# Mutational analysis of a nanobody designed against a maltose acetyltransferase domain-containing protein

The target is a maltose acetyltransferase domain-containing protein from Eubacteriales.

Target sequence: MNTLDIMKHPAAYVSGYENTPTEEQNRAKQLCWEYNRTAPNEQEKRRSILQTLLGTCSPMTGIEPDFHCDYGFNIHTHGLAVINYNCVILDTSPVNIDVSR

Starting nanobody sequence, numbered sequentially: QVQLVESGGGLVQAGGSLRLSCAASGSTFNILAMGWYRQAPGKQRELVAVISTQGLTEYADSVEGRSTISSDNAKNTVYLQLSSLKPEDTAVYYCNAVKMIDPRRKILVPYWGQGTQVTVSS

Backbone model:
């Protein structure tokens, strides 16, 4: 079982920095950097980046820059999901965001 | 502060259809999304469908292709059409509304109806 498989499991945990998937972290860093440079009126570009970054992205997801996360693929938004300024999500395990759950 | 009244539940044979309605009343200012969740006995409440005031929709995978959510924003009412019903769709269906109570801090509050039973027999 590789590190990515462990990290996607709801009851799993990854320890030790040498086991961290660097390629996936660099992907998230690049996407967050691009997101955080978008203008407020570039809403379609923001949506496109979030759809690429997040594991599950509700069409009703809004995130105010700046935003940072370790991977993105473990972040799942549902329904009306609003994340305010300067949020950091360390998604080494799955994170589900739903106001109504 | 927000009251949600569901209607349209009931008993139906597998393969049938139902239309659920939910009307919101009270302090309905800044309701940004309405929708439907369901809860079968012994299971957690799960999203079925949600619609925003701008017409954006989200459906659970389990009902994709056989459900349609729509709204009448003038009446603060949402409708859920379910077709090709299966026994697995048997649950209490709850209307949900999400209201933004503080736009500066982006604080959202969910409101719930009392639920309407949908029973699908084989």
């Amino acid at each position: 079982m590789n590190t990515l498989d462990i990290m996607k499991h709801p009851a799993a945990y990854v320890s030790g920095y040498e086991n961290t998937p660097t390629e996936e972290q660099n992907r998230a860093k690049q996407l967050c950097w691009e997101y955080n440079r978008t203008a407020p009126n570039e809403q379609e570009k923001r949506r496109s980046i979030l759809q690429t970054l997040l594991g599950t992205c509700s069409p009703m997801t809004g995130i105010e820059p700046d935003f940072h996360c370790d991977y993105g693929f473990n972040i799942h938004t549902h329904g009306l999901a609003v994340i305010n300024y300067n949020c950091v999500i360390l998604d080494t395990s799955p994170v589900n965001i739903d106001v109504s759950r | 502060q927000v009251q949600l009244v569901e209607s349209g539940g009931g008993l139906v044979q597998a393969g049938g259809s139902l239309r659920l309605s939910c009307a919101a009343s009270g302090s309905t200012f800044n309701i940004l999304a309405m929708g439907w969740y369901r809860q079968a006995p012994g299971k957690q409440r799960e999203l079925v469908a949600v619609i925003s005031t701008q017409g954006l929709t989200e459906y659970a995978d389990s009902v994709e292709g056989r459900s349609t959510i729509s709204s009448d924003n003038a009446k603060n009412t949402v409708y859920l059409q379910l077709s090709s019903l299966k026994p697995e769709d048997t649950a209490v269906y709850y209307c949900n509304a999400v209201k933004m109570i503080d736009p500066r801090r982006k604080i959202l509050v969910p409101y719930w109806g009392q639920g309407t039973q949908v029973t699908v027999s084989s």

Binding has not been measured, and all structures and outcomes described here are computational predictions.

## Round 1: Val98Thr, Arg105His, Leu108Phe

The binder's CDR3 receives Val98Thr, Arg105His and Leu108Phe. In the starting design, Val98 rests against target Leu80, the Arg105 backbone hydrogen-bonds to target Asn84, and Leu108 covers target Leu80, Val82 and Val99.

Predicted affinity decreases sharply, so the starting design remains the parent sequence. The variant cannot be placed reliably on the target, and the loss cannot be assigned to any one mutation.

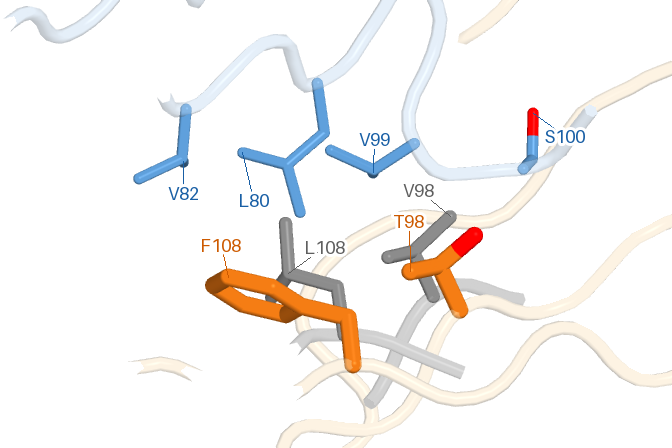
Leu108Phe and Val98Thr, with old side chains in gray, new ones in orange, and target Leu80, Val82, Val99 and Ser100 in blue. Dashes in these pictures mark polar contacts in a single prediction; the description keeps to bonds found in a majority of the models.

## Round 2: Glu58Tyr

Glu58Tyr replaces a CDR2 glutamate that lies against target Ser58, Pro59 and His78 and hydrogen-bonds to target Ser58 and the Gly79 backbone.

The modelled interface improves, and this variant becomes the parent sequence. Tyr58 contacts target Ser58, His78 and Gly79 and hydrogen-bonds to the histidine, probably benefiting from a broad ring with a polar tip. Binder Leu47, Val50 and Leu56 now reach target His78, Gly79 and Pro59, respectively, while binder Lys106 leaves target Val82 and binder Leu108 leaves target Leu80.

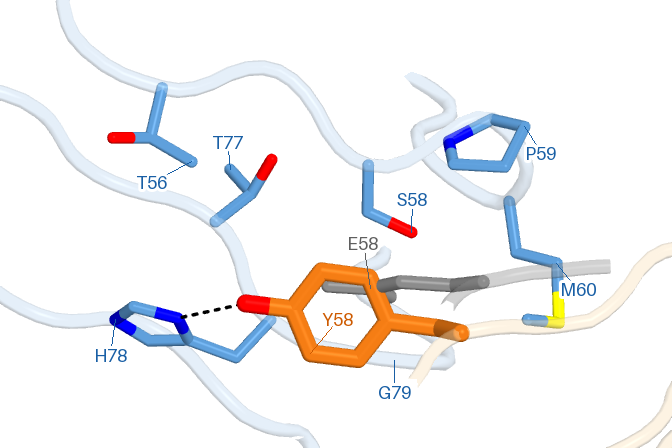
Glu58Tyr with target Ser58, Pro59, His78 and Gly79.

## Round 3: Ala33Tyr, Val98Leu

Ala33Tyr in CDR1 and Val98Leu in CDR3 enlarge side chains that both touch target Leu80.

The pair is strongly disfavored by the calculation and is discarded. No dependable complex emerges. Crowding around target Leu80 is a plausible cause, although either mutation could be responsible.

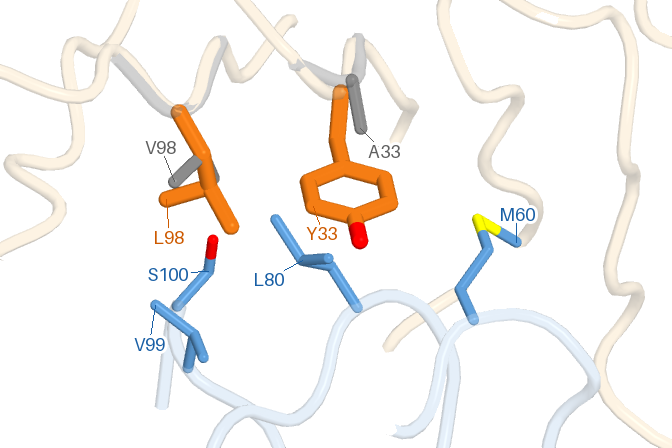
Ala33Tyr and Val98Leu superimposed on the parent complex, near target Met60 and Leu80.

## Round 4: Leu56Tyr, Tyr58Phe

In CDR2, Leu56Tyr alters a contact with target Pro59 and Met60, while Tyr58Phe removes the hydroxyl from the residue hydrogen-bonded to target His78.

Together they are predicted to diminish binding greatly, and the parent sequence is kept. The binder's placement becomes uncertain, which may reflect the missing hydroxyl, the bulkier residue 56, or both.

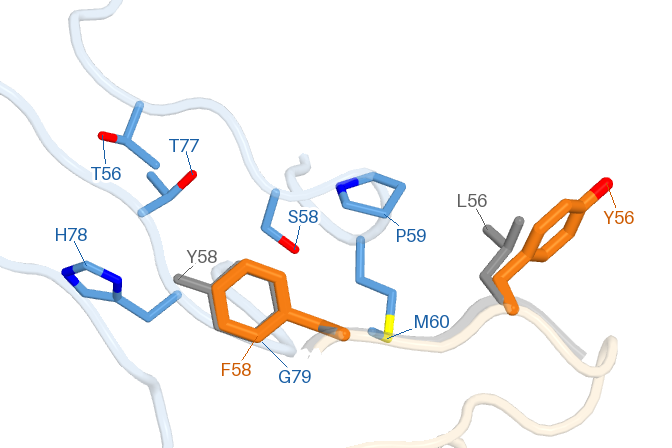
Tyr58Phe and Leu56Tyr overlaid on the parent complex, with target Pro59, Met60 and His78.

## Round 5: Tyr58Trp

Tyr58Trp introduces a larger ring where the binder's tyrosine meets target Ser58, His78 and Gly79.

Predicted affinity decreases steeply, and tyrosine stays. No binding geometry is well supported. The indole may be too wide for this site or unable to reproduce the hydroxyl's hydrogen bond.

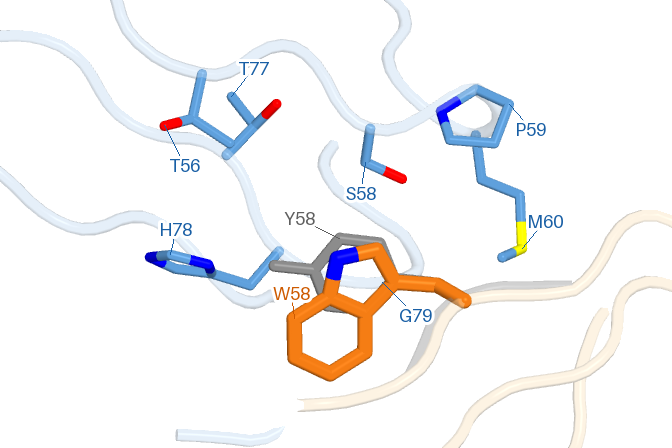
Tyr58Trp superimposed on the parent complex, beside target Ser58, His78 and Gly79.

## Round 6: Tyr58Phe, Arg104Lys, Leu108Gly

Tyr58Phe is combined with Arg104Lys and Leu108Gly in CDR3. Binder Tyr58 hydrogen-bonds to target His78, Arg104 only grazes target Tyr85, and Leu108 lies on target Val82 and Val99.

The calculation strongly disfavors the set, which is dropped. It yields no trustworthy arrangement of the chains. Losing the leucine's nonpolar surface or the tyrosine's hydroxyl could each contribute.

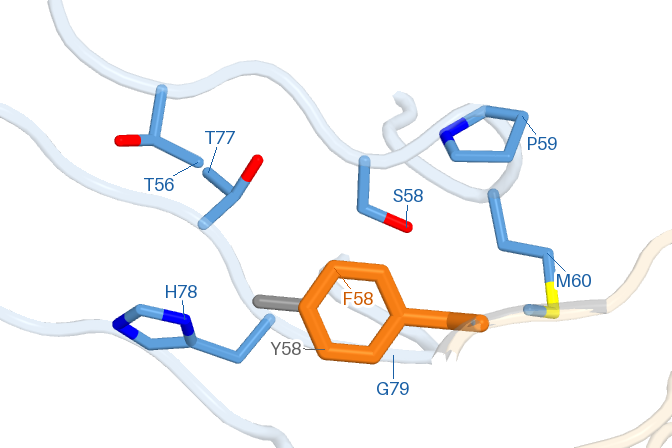
Tyr58Phe overlaid on the parent complex, near target Ser58, His78 and Gly79.

## Round 7: Tyr58Gly

Tyr58Gly deletes the binder side chain facing target Ser58, His78 and Gly79.

The mutation is predicted to diminish binding severely, leaving the parent sequence unchanged. The nanobody has no well-defined position on the target, presumably because glycine offers neither side-chain packing nor a side-chain hydrogen bond.

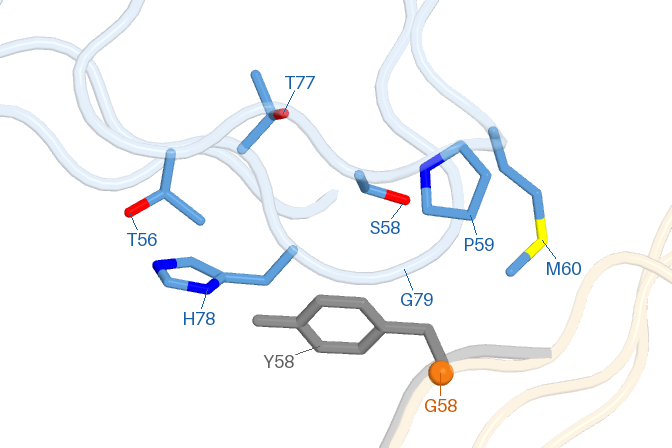
Tyr58Gly mapped onto the parent complex, with target Ser58, His78 and Gly79.

## Round 8: Leu56Ile, Arg105Gln

Leu56Ile reshapes the binder residue against target Pro59 and Met60. Arg105Gln neutralizes the one whose backbone hydrogen-bonds to target Asn84.

Predicted affinity is essentially unchanged, and neither mutation is carried forward. Ile56 and Gln105 make the same contacts as their predecessors. Isoleucine apparently supplies equivalent nonpolar surface, and the backbone bond does not specifically require arginine.

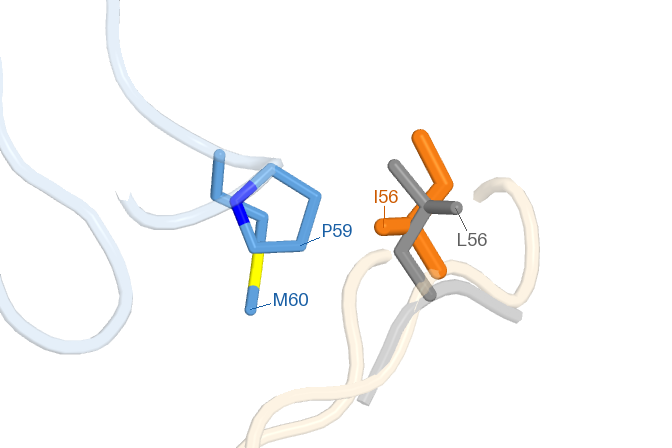
Leu56Ile beside target Pro59 and Met60.

## Round 9: Ala33Met, Lys106Tyr

Ala33Met lengthens the binder side chain next to target Leu80. Lys106Tyr replaces a CDR3 lysine that touches target Asn84 and forms a salt bridge with target Glu64.

The modelled interface deteriorates greatly, so the parent sequence stands. With the complex too uncertain to interpret, the lost charge pair and crowding at position 33 both remain possible explanations.

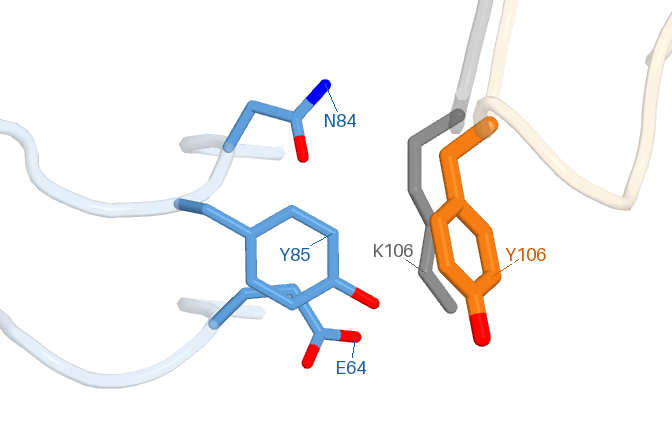
Lys106Tyr overlaid on the parent complex, with target Glu64, Asn84 and Tyr85.

## Round 10: Leu56Ser, Thr57Ala, Asn96Gln

This round combines Leu56Ser, Thr57Ala and Asn96Gln. Binder Leu56 sits against target Pro59 and Met60, which Thr57 merely brushes, and Asn96 in CDR3 hydrogen-bonds to target Ser100.

A large decrease in predicted affinity follows, and none is retained. No reliable binding mode is found. Serine may cover the nonpolar proline and methionine poorly, but its effect is not isolated.

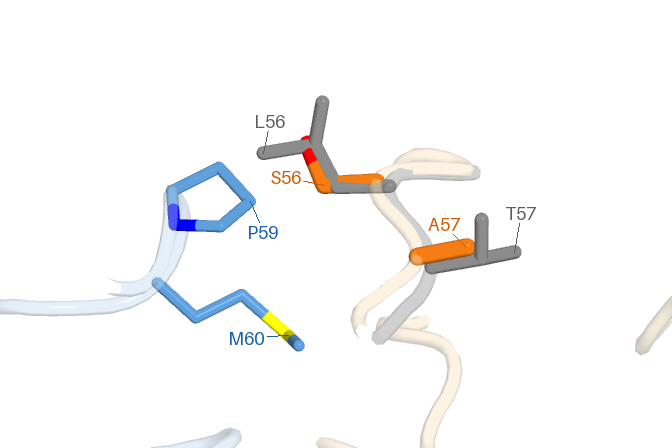
Leu56Ser and Thr57Ala near target Pro59 and Met60.

## Round 11: Ala33Tyr, Thr57Ser, Pro110Arg

The binder receives Ala33Tyr, Thr57Ser and Pro110Arg. Ala33 contacts target Leu80, Thr57 skims target Pro59 and Met60, and Pro110 in CDR3 rests on target Ser100.

This combination is heavily disfavored by the calculation and is set aside. Its orientation on the target is unresolved. Added bulk at position 33 or loss of the proline's backbone restraint could be responsible.

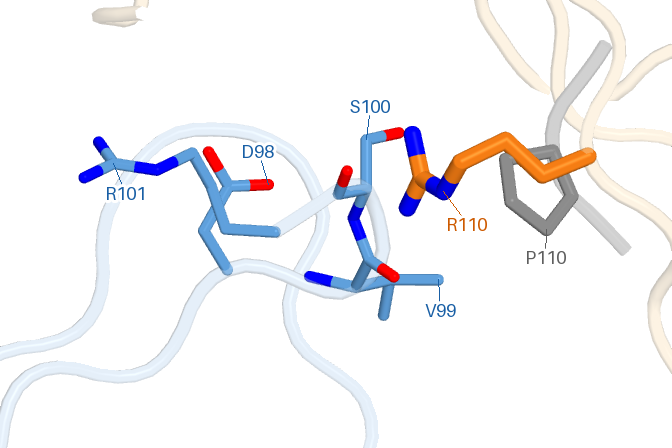
Pro110Arg superimposed on the parent complex, near target Asp98, Val99, Ser100 and Arg101.

## Round 12: Tyr58Asp, Met100Leu, Leu108Phe

Tyr58Asp, Met100Leu and Leu108Phe are introduced together. Binder Tyr58 meets target Ser58, His78 and Gly79, Met100 in CDR3 has no consistent partner on the target, and Leu108 touches target Val82 and Val99.

Predicted affinity increases, and all three enter the parent sequence. Asp58 contacts target Pro59 and Gly79 and hydrogen-bonds to the Gly79 backbone, as the original glutamate does. Phe108 lies on target Leu80 and Val82, while Leu100 makes no lasting contact.

The gain cannot be apportioned, but position 58 evidently needs no ring and may depend more on a hydrogen bond. Leu108Phe, part of the disfavored set in round 1, is at least tolerated here.

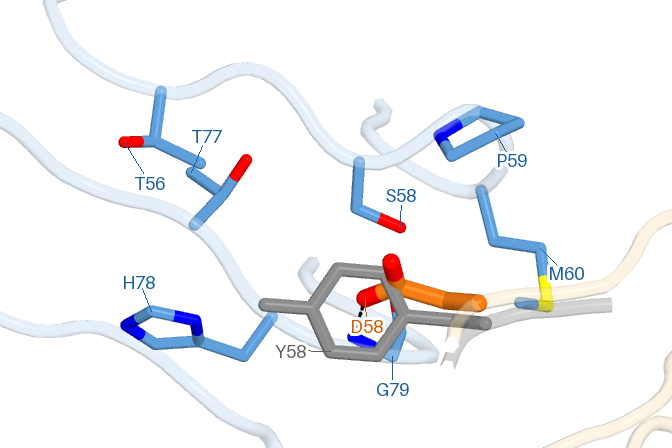
Tyr58Asp with target Ser58, Pro59, His78 and Gly79.

## Round 13: Ile51Val, Asp58Lys, Pro110Ala

Ile51Val shortens a CDR2 residue without persistent target contacts. Asp58Lys reverses the charge beside target Pro59 and Gly79, and Pro110Ala removes the ring against target Ser100.

These mutations are predicted to diminish binding greatly and are not kept. No credible complex is obtained. Lysine cannot accept a hydrogen bond as aspartate can, and alanine may loosen CDR3; either could matter.

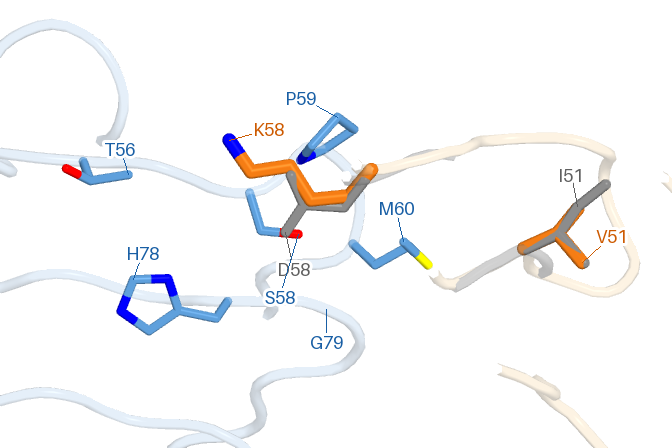
Asp58Lys and Ile51Val overlaid on the parent complex, with target Pro59, Met60 and Gly79.

## Round 14: Pro110Val

Pro110Val alone changes the binder proline that contacts target Ser100.

The modelled interface deteriorates severely, and proline is retained. The binder can no longer be positioned with confidence. Since valine is also small and nonpolar, the proline's ring shape or backbone restraint is probably what counts.

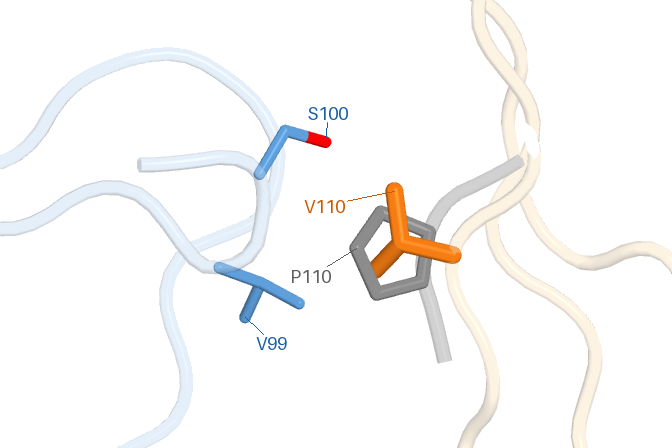
Pro110Val beside target Val99 and Ser100.

## Round 15: Thr57Val

Thr57Val exchanges a hydroxyl for a methyl group on a binder residue in marginal contact with target Pro59 and Met60.

The calculation shows no clear preference, so the parent sequence stays. Val57 is just as peripheral, suggesting that the hydroxyl contributes little.

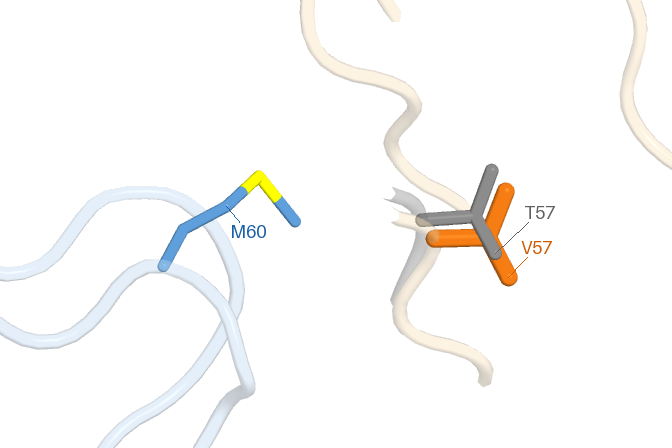
Thr57Val near target Met60.

## Round 16: Asn96Ser, Val98Ile, Lys106His

CDR3 receives Asn96Ser, Val98Ile and Lys106His. Asn96 hydrogen-bonds to target Ser100, Val98 touches target Leu80, and Lys106 now lies against target Tyr85 while forming its salt bridge with target Glu64.

Predicted affinity decreases substantially, and the variant is discarded. Ser96 has no stable target contact, while Ile98 still meets target Leu80. His106 touches target Glu64, Asn84 and Tyr85 and hydrogen-bonds to Asn84, but lacks the salt bridge. Binder Tyr37 and Leu47 also lose contact with target Arg101 and His78, respectively. The new hydrogen bond apparently cannot offset these combined losses.

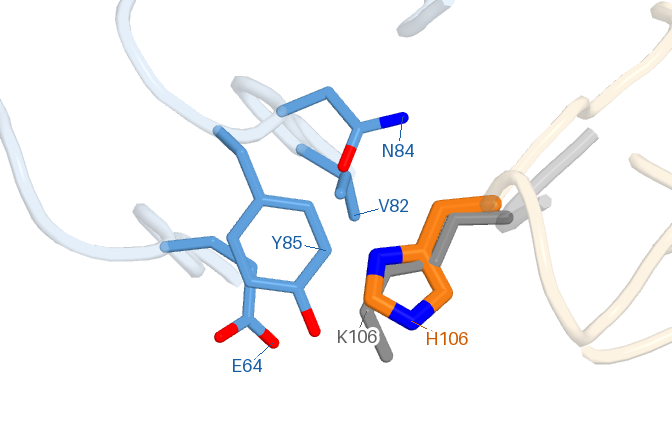
Lys106His with target Glu64, Val82, Asn84 and Tyr85.

## Round 17: Thr57Ile, Val98Thr

Thr57Ile enlarges the binder residue at the fringe of target Pro59 and Met60. Val98Thr places a hydroxyl on the side chain against target Leu80.

The pair is predicted to boost binding and joins the parent sequence. Thr98 keeps the Leu80 contact and hydrogen-bonds to target Ser100, while Ile57 remains peripheral. The backbone of binder Arg45 gains a hydrogen bond to target Arg101, and binder Lys106 regains target Val82. Target Ser100 loses its bond to binder Asn96 and its contact with binder Trp112.

Threonine, similar to valine in shape but able to hydrogen-bond, is the likelier contributor. It is not tested alone, however, and round 1 shows that it does not ensure a gain.

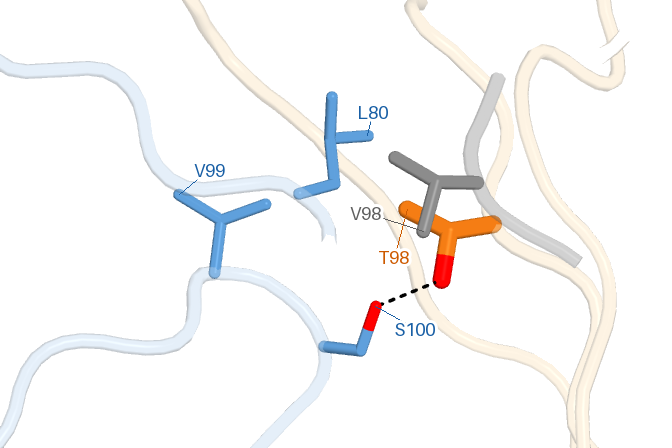
Val98Thr with target Leu80, Val99 and Ser100.

## Round 18: Phe108Val

Phe108Val shrinks the binder side chain that now spans target Leu80, Val82 and Val99.

The mutation is strongly disfavored by the calculation, and phenylalanine is kept. No convincing placement remains, probably because valine is too short to cover this hydrophobic patch as leucine or phenylalanine does.

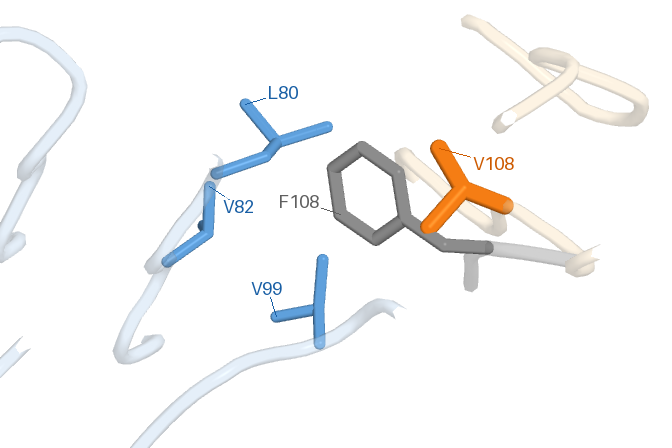
Phe108Val superimposed on the parent complex, with target Leu80, Val82 and Val99.

## Final design and target preferences

The best design comes from round 17 and differs from the start by Thr57Ile, Glu58Asp, Val98Thr, Met100Leu and Leu108Phe. Its interface is modelled with confidence and is greatly favored over the starting one.

Final sequence: QVQLVESGGGLVQAGGSLRLSCAASGSTFNILAMGWYRQAPGKQRELVAVISTQGLIDYADSVEGRSTISSDNAKNTVYLQLSSLKPEDTAVYYCNATKLIDPRRKIFVPYWGQGTQVTVSS

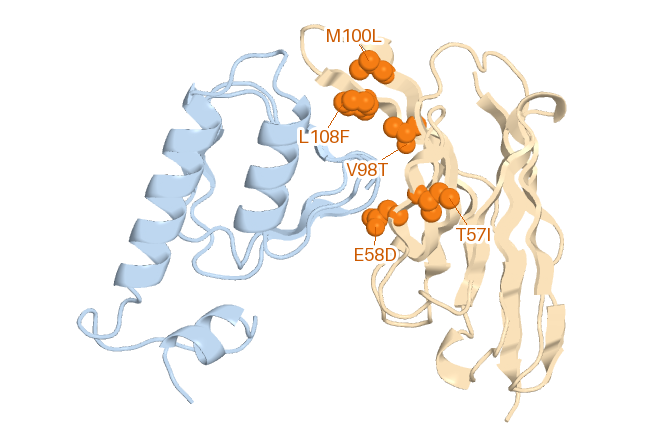
The final complex, with the target in pale blue, the binder in pale orange and mutated side chains as orange spheres.

The predictions favor a sizeable hydrophobic residue, phenylalanine or leucine, at binder position 108 over target Leu80, Val82 and Val99, and leucine or isoleucine at 56 against target Pro59 and Met60. At binder position 58 they favor an oxygen-bearing side chain, such as aspartate or tyrosine, that hydrogen-bonds to target Gly79 or His78. Binder Pro110 is preferred beside target Ser100. Combined mutations also support Thr98 between target Leu80 and Ser100, and Lys106 opposite target Glu64, while the peripheral binder position 57 tolerates threonine, valine or isoleucine.

Single mutations argue against tryptophan or glycine at binder position 58 and valine at 108 or 110. Larger residues at 33, phenylalanine or lysine at 58, and replacements of Asn96 or Lys106 are also disfavored by the calculation, though each is tested only alongside other mutations.